Fitting a nanobody to a tryptophan-rich surface

A tryptophan, with two more close by in the sequence, marks the patch of beta strands where this nanobody is modelled to sit. The target is a DUF905 domain-containing protein from Gammaproteobacteria. All structures and outcomes here come from computed predictions of the interface, and none has been confirmed by experiment.

The target sequence: MNEARAVLPDDTFTREQAEAVAAQYTNVVTEEGQGAHFRLVLLHEGFMTWWAWNFEQGSRGEINHAIKRYGIRKSQ

The starting nanobody: QVQLVESGGGSVQPGESLRLSCQASGRDISNLLIAWYRQAPGKQRELVARIFLDGSTKYGDSAWGRFTISRDNTRNTVYLQMTSLNVEDTAVYYCNGNGAYYNEGRKLSSYWGRGTQVTVSS

Computed backbone of the complex, before any changes:
Amino acid sequence: MNEARAVLPDDTFTREQAEAVAAQYTNVVTEEGQGAHFRLVLLHEGFMTWWAWNFEQGSRGEINHAIKRYGIRKSQ
Amino acid sequence: QVQLVESGGGSVQPGESLRLSCQASGRDISNLLIAWYRQAPGKQRELVARIFLDGSTKYGDSAWGRFTISRDNTRNTVYLQMTSLNVEDTAVYYCNGNGAYYNEGRKLSSYWGRGTQVTVSS
Repeated sequence: MNEARAVLPDDTFTREQAEAVAAQYTNVVTEEGQGAHFRLVLLHEGFMTWWAWNFEQGSRGEINHAIKRYGIRKSQ
Repeated sequence: QVQLVESGGGSVQPGESLRLSCQASGRDISNLLIAWYRQAPGKQRELVARIFLDGSTKYGDSAWGRFTISRDNTRNTVYLQMTSLNVEDTAVYYCNGNGAYYNEGRKLSSYWGRGTQVTVSS
């Protein structure tokens, strides 16, 4: 498969994994939380529409799907 | 300053119900995206339920069909109604509040309560 896109794993994720996903889109950002917590956030017109914290396990398909559908790719 | 305070936890027997409350101060809950998470001993914190600004909801797999998240803007409170509780629901339940608006160059606000213990013993 030649078009592998970085997506979040279905387990917990690392900062590097989140940054690799966010780097592909203008409306996907990483946000620091308390302590070691951080999250990936999908924005629409400046509003957060979806998020996933680094400690969450499972249910990753929904945010990965939302990002695939609504993410605004940086590459042209 | 924004505070979230959970209440309503306690010890119950399997099959019983509890309603948890998350009351906000310092900010209107109508402008926050609220979620309930839980953490059992030795496990990672997991999503239980979230409620968006438009009133739509999402549930974690463990909560599906048994728990209901709701919001009362006049009381500045979000509720988690839990029914058909079982031993696997034993955990500390946390309220998480998130500012929805992102201004370029500013990070989103995120707030956590201190948690409320729910214990289901058989």

Numbering is sequential along each chain, with no antibody scheme, and mutations are always the binder's. That tryptophan is target W51, which initially meets binder L33, Y37 and R50. The binder's long CDR3 loop forms backbone hydrogen bonds with target G46 and M48.

What does N96Q+Y101F+L108V do, when N96 grazes target W51 and W53, Y101 rests on target G46 and F47, and L108 meets target E31, V41 and M48? The calculation is about indifferent, so the starting design stays. Q96 packs against target W53, but F101 loses target G46 and the shorter V108 loses target V41, so gains and losses may cancel.

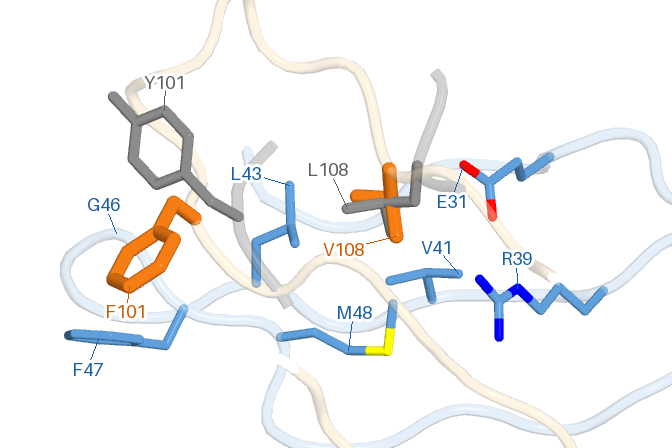
L108V+Y101F near target E31, V41, F47 and M48, with old side chains gray, new ones orange and target residues blue. Only one of the repeated predictions is pictured each time, with dashes for its possible hydrogen bonds; the discussion ignores those that don't recur across predictions.

How about Y101E+R106T, replacing that same tyrosine and an arginine with no steady target contact? Again the calculation has no real preference, and nothing is kept. E101 still lies against target F47, suggesting that this contact needs no aromatic ring.

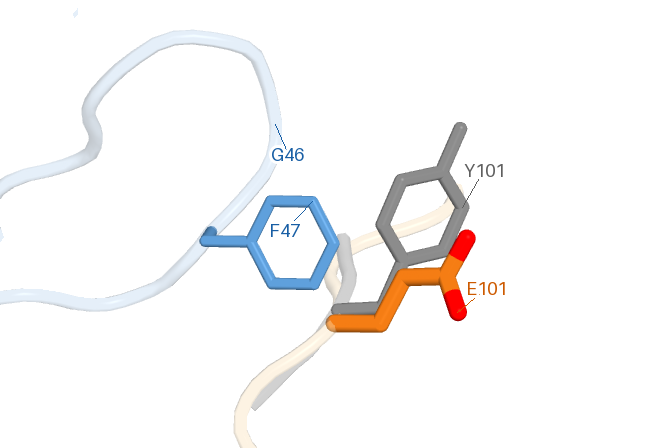
Y101E beside target G46 and F47.

S109 brushes target R39 and S110 sits on target W53, so what comes of S109K+S110L? The calculation disfavors it. The mutant cannot be placed reliably; lysine may repel the arginine, or leucine may crowd the tryptophan.

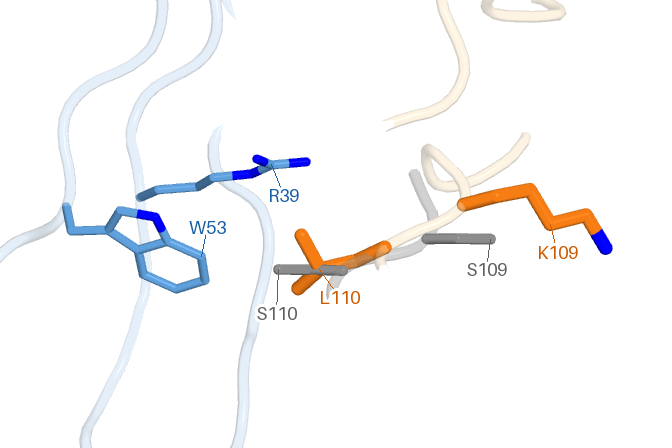
S109K+S110L with target R39 and W53.

What of F52D+K107L, where F52 covers target T49 and W50 and K107 just reaches target E31? This pair is disfavored too. Its placement is uncertain, though trading an aromatic ring for a charge beside tryptophan is a plausible cost.

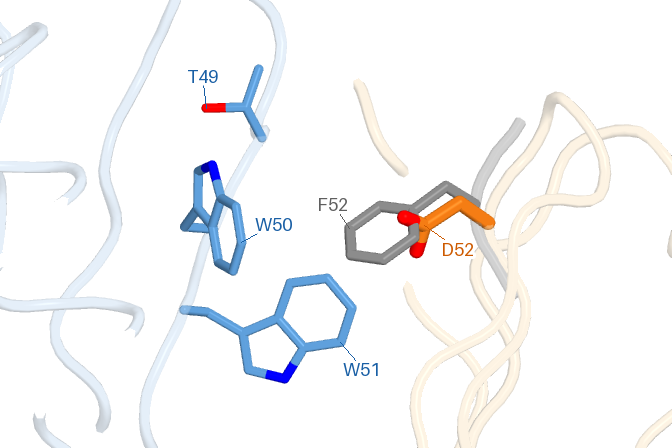
F52D near target T49, W50 and W51.

How does A100Y+Y102T fare, given that A100 touches target F47, Y102 touches target L43, and both pair with the target's backbone? It is disfavored by the calculation. No dependable structure emerges, but such size changes could upset the backbone pairing.

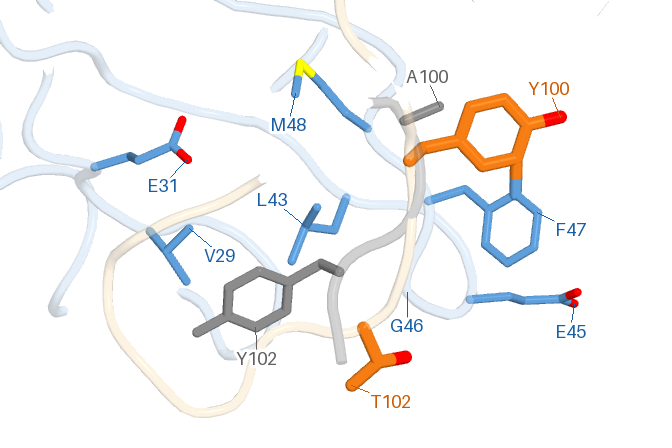
A100Y+Y102T among target L43, G46, F47 and M48.

And L33P+S110A, with L33 lying on target M48 and W51 and S110 on target W53? The calculation favors the starting design. The mutant's position is unresolved; proline, lacking a backbone NH, might distort the binder at the edge of CDR1.

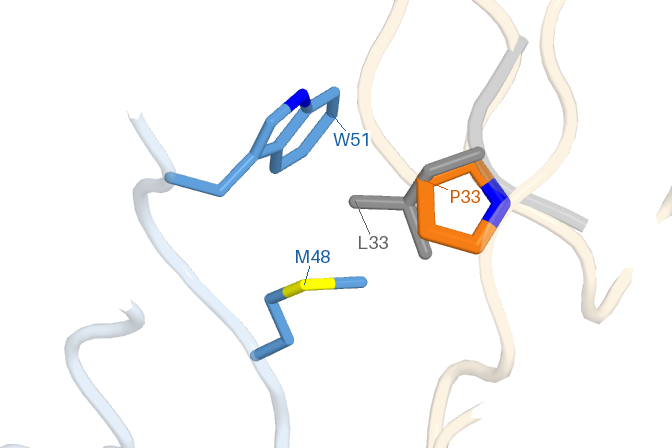
L33P beside target M48 and W51.

What happens with G99N+Y101E+S109N, where G99 skims target M48, Y101 meets target G46 and F47, and S109 skims target R39? The calculation favors it, making it the best design so far. N99 still skims target M48, E101 keeps target F47, and N109 lightly touches target E31 and R39. Y102 gains packing with target M48, while L108 loses it with target E31. Since Y101E appeared in a neutral mutant, the asparagines may be responsible, though neither is isolated.

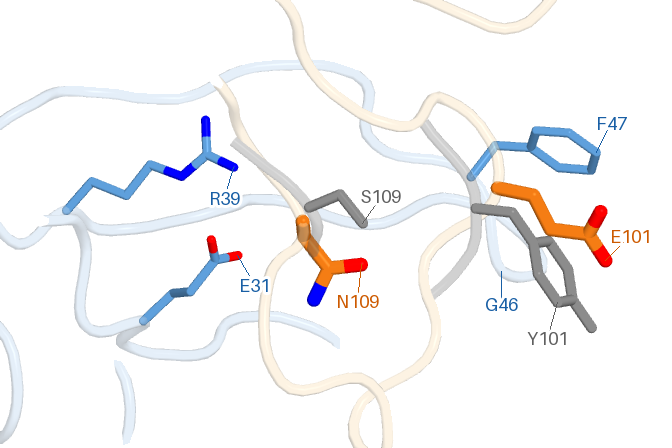
Y101E+S109N with target E31, R39, G46 and F47.

E104 hardly reaches target V29 and S110 rests on target W53, so how does E104F+S110A compare? It is favored, and both mutations carry forward. F104 packs against target L43, A110 keeps target W53, and L108 settles against target E31 and G33. Added hydrophobic contact is a plausible reason, although the credit cannot be divided.

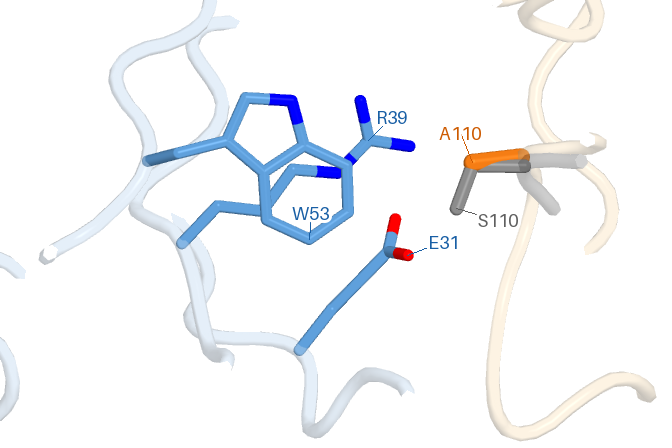
S110A near target E31, R39 and W53.

What about R50G+F104L, when R50 lies on target W51, hydrogen-bonds to its backbone and forms a salt bridge with target E56, while F104 touches target L43? The calculation strongly disfavors it. Neither new residue holds a steady contact, and glycine probably leaves a gap beside the tryptophan.

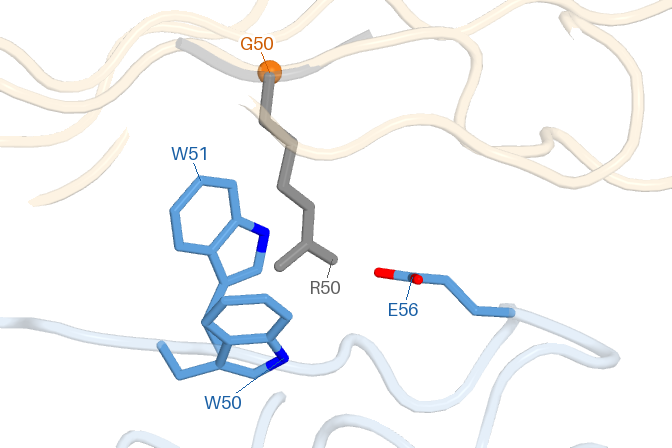
R50G with target W50, W51 and E56.

With L33 on target M48 and W51, K58 on target W50, and N96 grazing target W51 and W53, what does L33R+K58T+N96L bring? It is heavily disfavored. There is no trustworthy geometry to inspect, but burying arginine's charge among hydrophobic side chains could be costly.

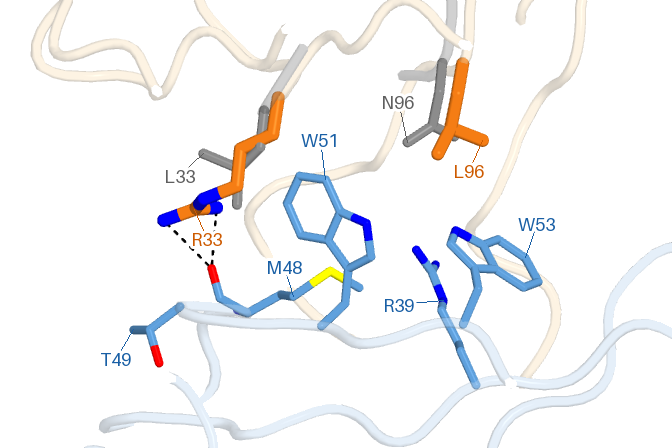
L33R+N96L near target M48, W51 and W53.

E101 leans on target F47 and the backbone of N109 now hydrogen-bonds to target E31, so what follows from E101L+N109S? The calculation disfavors the pair. L101 touches target G46 as well as F47, but S109 only grazes target E31, and L108 stops packing there. The lost hydrogen bond may outweigh the extra contact.

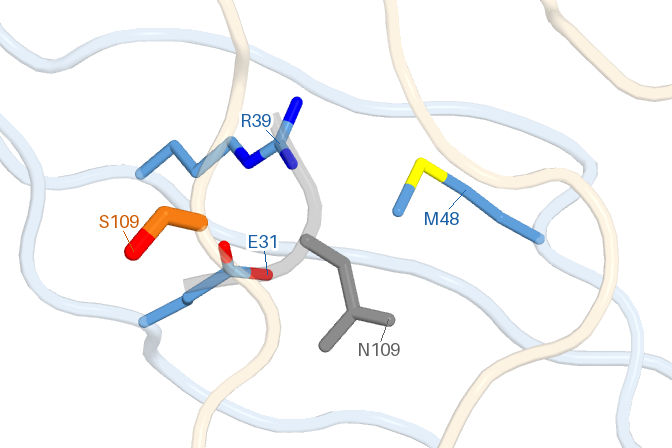
N109S near target E31, R39 and M48.

How does R50I+N96V do, putting branched hydrophobic residues where R50 engages target W51 and E56 and N96 brushes target W51 and W53? The calculation disfavors it by a wide margin. The complex is poorly defined; both new side chains branch right next to the backbone, which might fit awkwardly here.

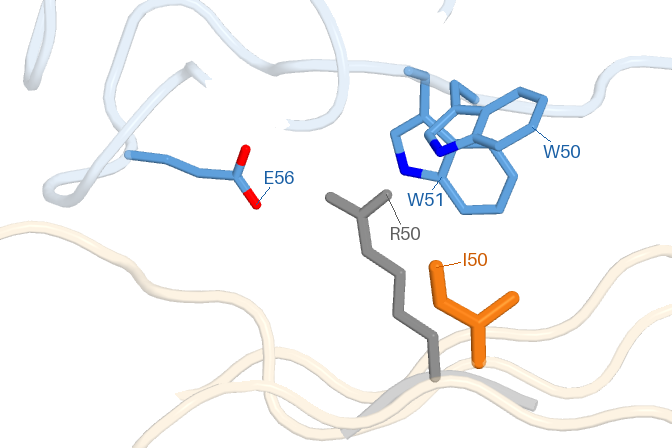
R50I with target W50, W51 and E56.

What does N96T+N98Y+Y102K do, when N96 skims target W51 and W53, N98 hydrogen-bonds to target R39, and Y102 now spans target V29, E31, V41, L43 and M48? It is strongly disfavored. No reliable placement is found, but a bulky residue at 98 or a lysine on that largely hydrophobic patch could disrupt the loop's fit.

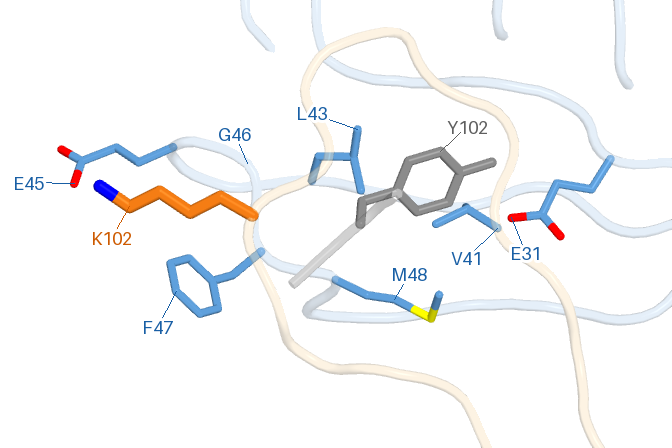
Y102K laid onto the earlier design's pose, among target E31, V41, L43 and M48.

And F52Y+N98K+A110S, with F52 on target W50, N98 bonded to target R39, and A110 on target W53? The calculation greatly favors the best design so far. The mutant's contacts are uncertain, though lysine facing the target's arginine is a likelier culprit than the two added hydroxyls.

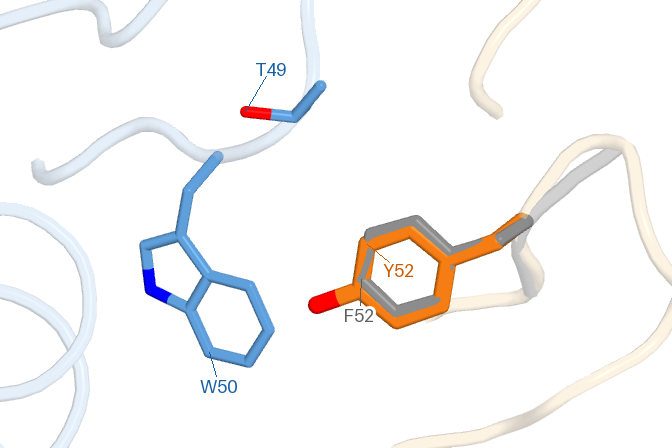
F52Y laid onto the earlier design's pose, beside target T49 and W50.

Where does R50G+K58H land, given that R50 meets target W51 and E56 and K58 rests on target W50? It is sharply disfavored. H58 keeps target W50, but G50 holds no steady contact, and binder L108 and N109 lose their hold on target E31. As before, the missing side chain at 50 is a probable cause.

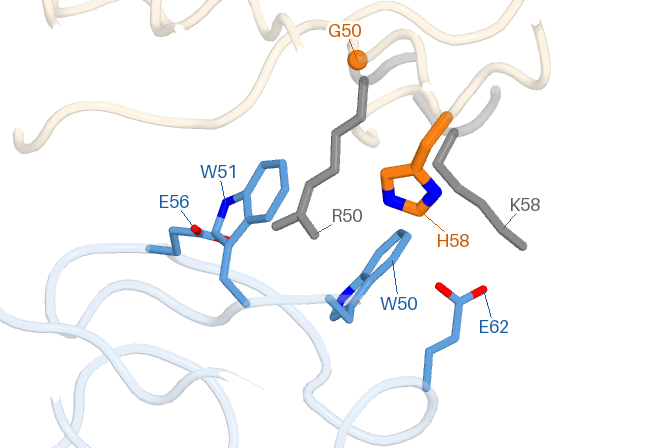
R50G+K58H with target W50, W51, E56 and E62.

R106 has no lasting target contact and L108 lies against target E31 and G33, so what comes of R106T+L108K? The calculation favors it, and it becomes the best design so far. T106 makes no steady contact either, and K108 only brushes target E31. Lysine may suit that acidic neighborhood, but the contacts do not explain the gain.

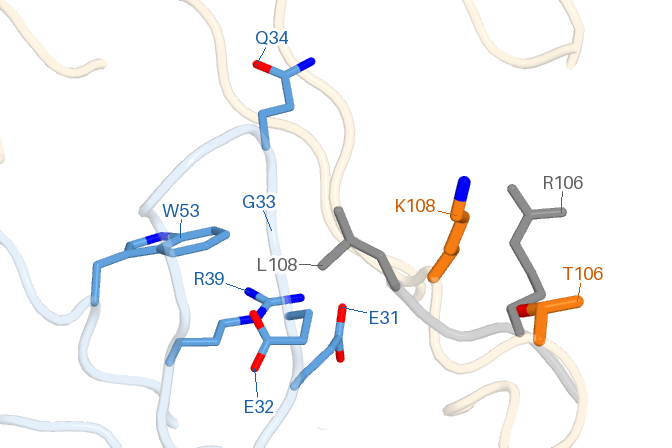
R106T+L108K near target E31, E32 and G33.

What about Y102F+N109Q, when the side chains of both Y102 and N109 hydrogen-bond to target E31? These conservative mutations are heavily disfavored. F102 keeps the tyrosine's packing and its backbone bond to target G46, and Q109 keeps a backbone bond to target E31. Both side-chain bonds to that glutamate vanish, suggesting that at least one matters a great deal.

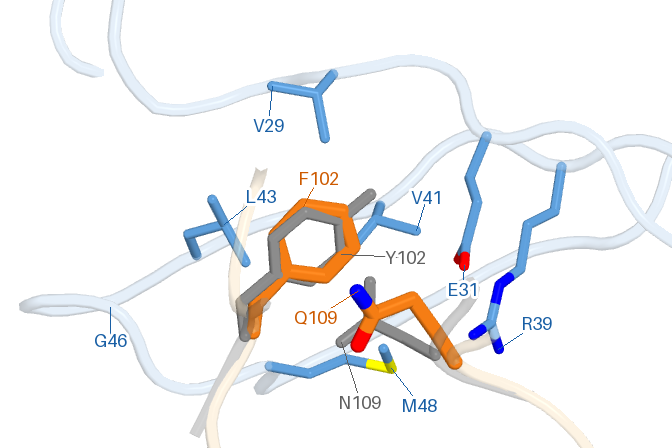
Y102F+N109Q around target E31, with V29, V41, L43 and M48 nearby.

How does R50L+K58H fare, now that R50 simply packs against target W51 and K58 against target W50? It is favored by the calculation, and both mutations are kept. L50 touches both tryptophans, H58 stays on target W50, and binder Y37 gains a hydrogen bond to target W53. Since K58H also appeared with glycine at 50, in a slightly different background, leucine's packing is a likely contributor. Arginine's polar bonds are already absent in the parent design, so replacing it may cost little.

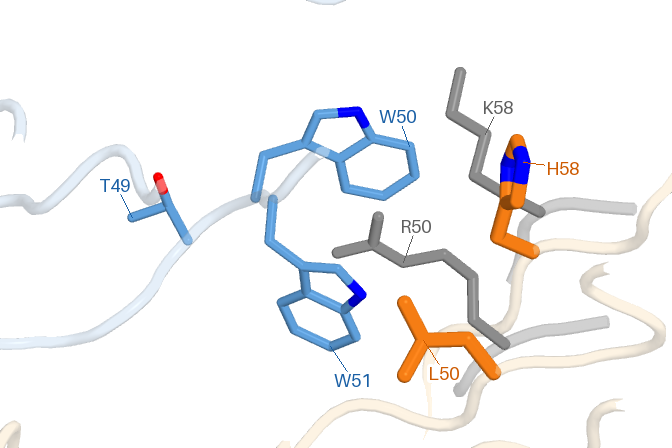
R50L+K58H beside target T49, W50 and W51.

What does N98H+N109G bring, where N98 bonds to target R39 and lies on target M48 and W51, while N109 meets target E31 and M48? The calculation strongly disfavors it. The mutant has no dependable placement; histidine may fit poorly where asparagine sat, and glycine may loosen the loop.

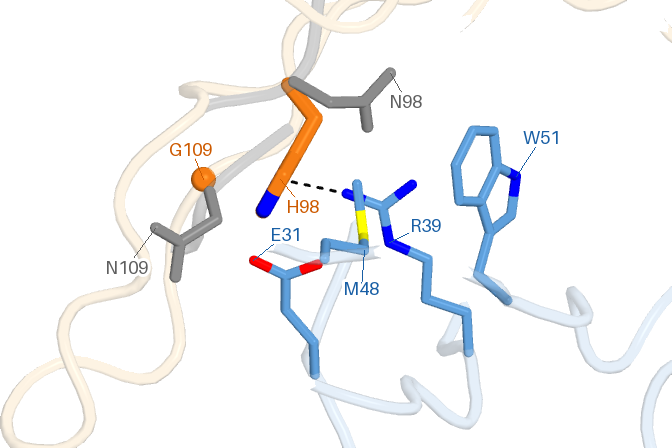
N98H+N109G with target E31, R39, M48 and W51.

The overall best design combines R50L+K58H+G99N+Y101E+E104F+R106T+L108K+S109N+S110A. The calculation favors it far above the start and predicts its interface with confidence.

The final nanobody: QVQLVESGGGSVQPGESLRLSCQASGRDISNLLIAWYRQAPGKQRELVALIFLDGSTHYGDSAWGRFTISRDNTRNTVYLQMTSLNVEDTAVYYCNGNNAEYNFGTKKNAYWGRGTQVTVSS

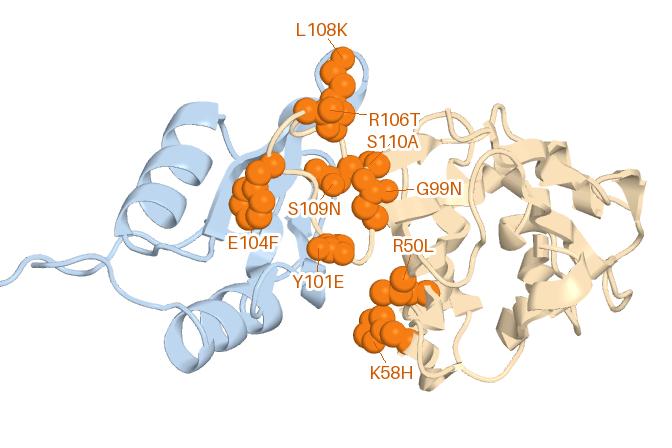
The whole final complex, with the target pale blue, the binder pale orange and the changed side chains as orange spheres.

The predictions favor a binder that covers the target's tryptophans with hydrophobic or aromatic side chains: L50, F52 and H58 on target W50, L33, Y37 and L50 on target W51, and Y37, the small A110 and W112 on target W53. In CDR3, they favor backbone pairing through A100 and Y102, asparagine at 98 facing target R39, phenylalanine at 104 on target L43, and tyrosine at 102 with asparagine at 109 around target E31. Position 101 looks more tolerant. Because mutations always come in groups, the warnings are inferences: avoid glycine at 50, charges at 33 or 52, larger residues at 98 or 110, and changes that remove the hydrogen bonds to target E31.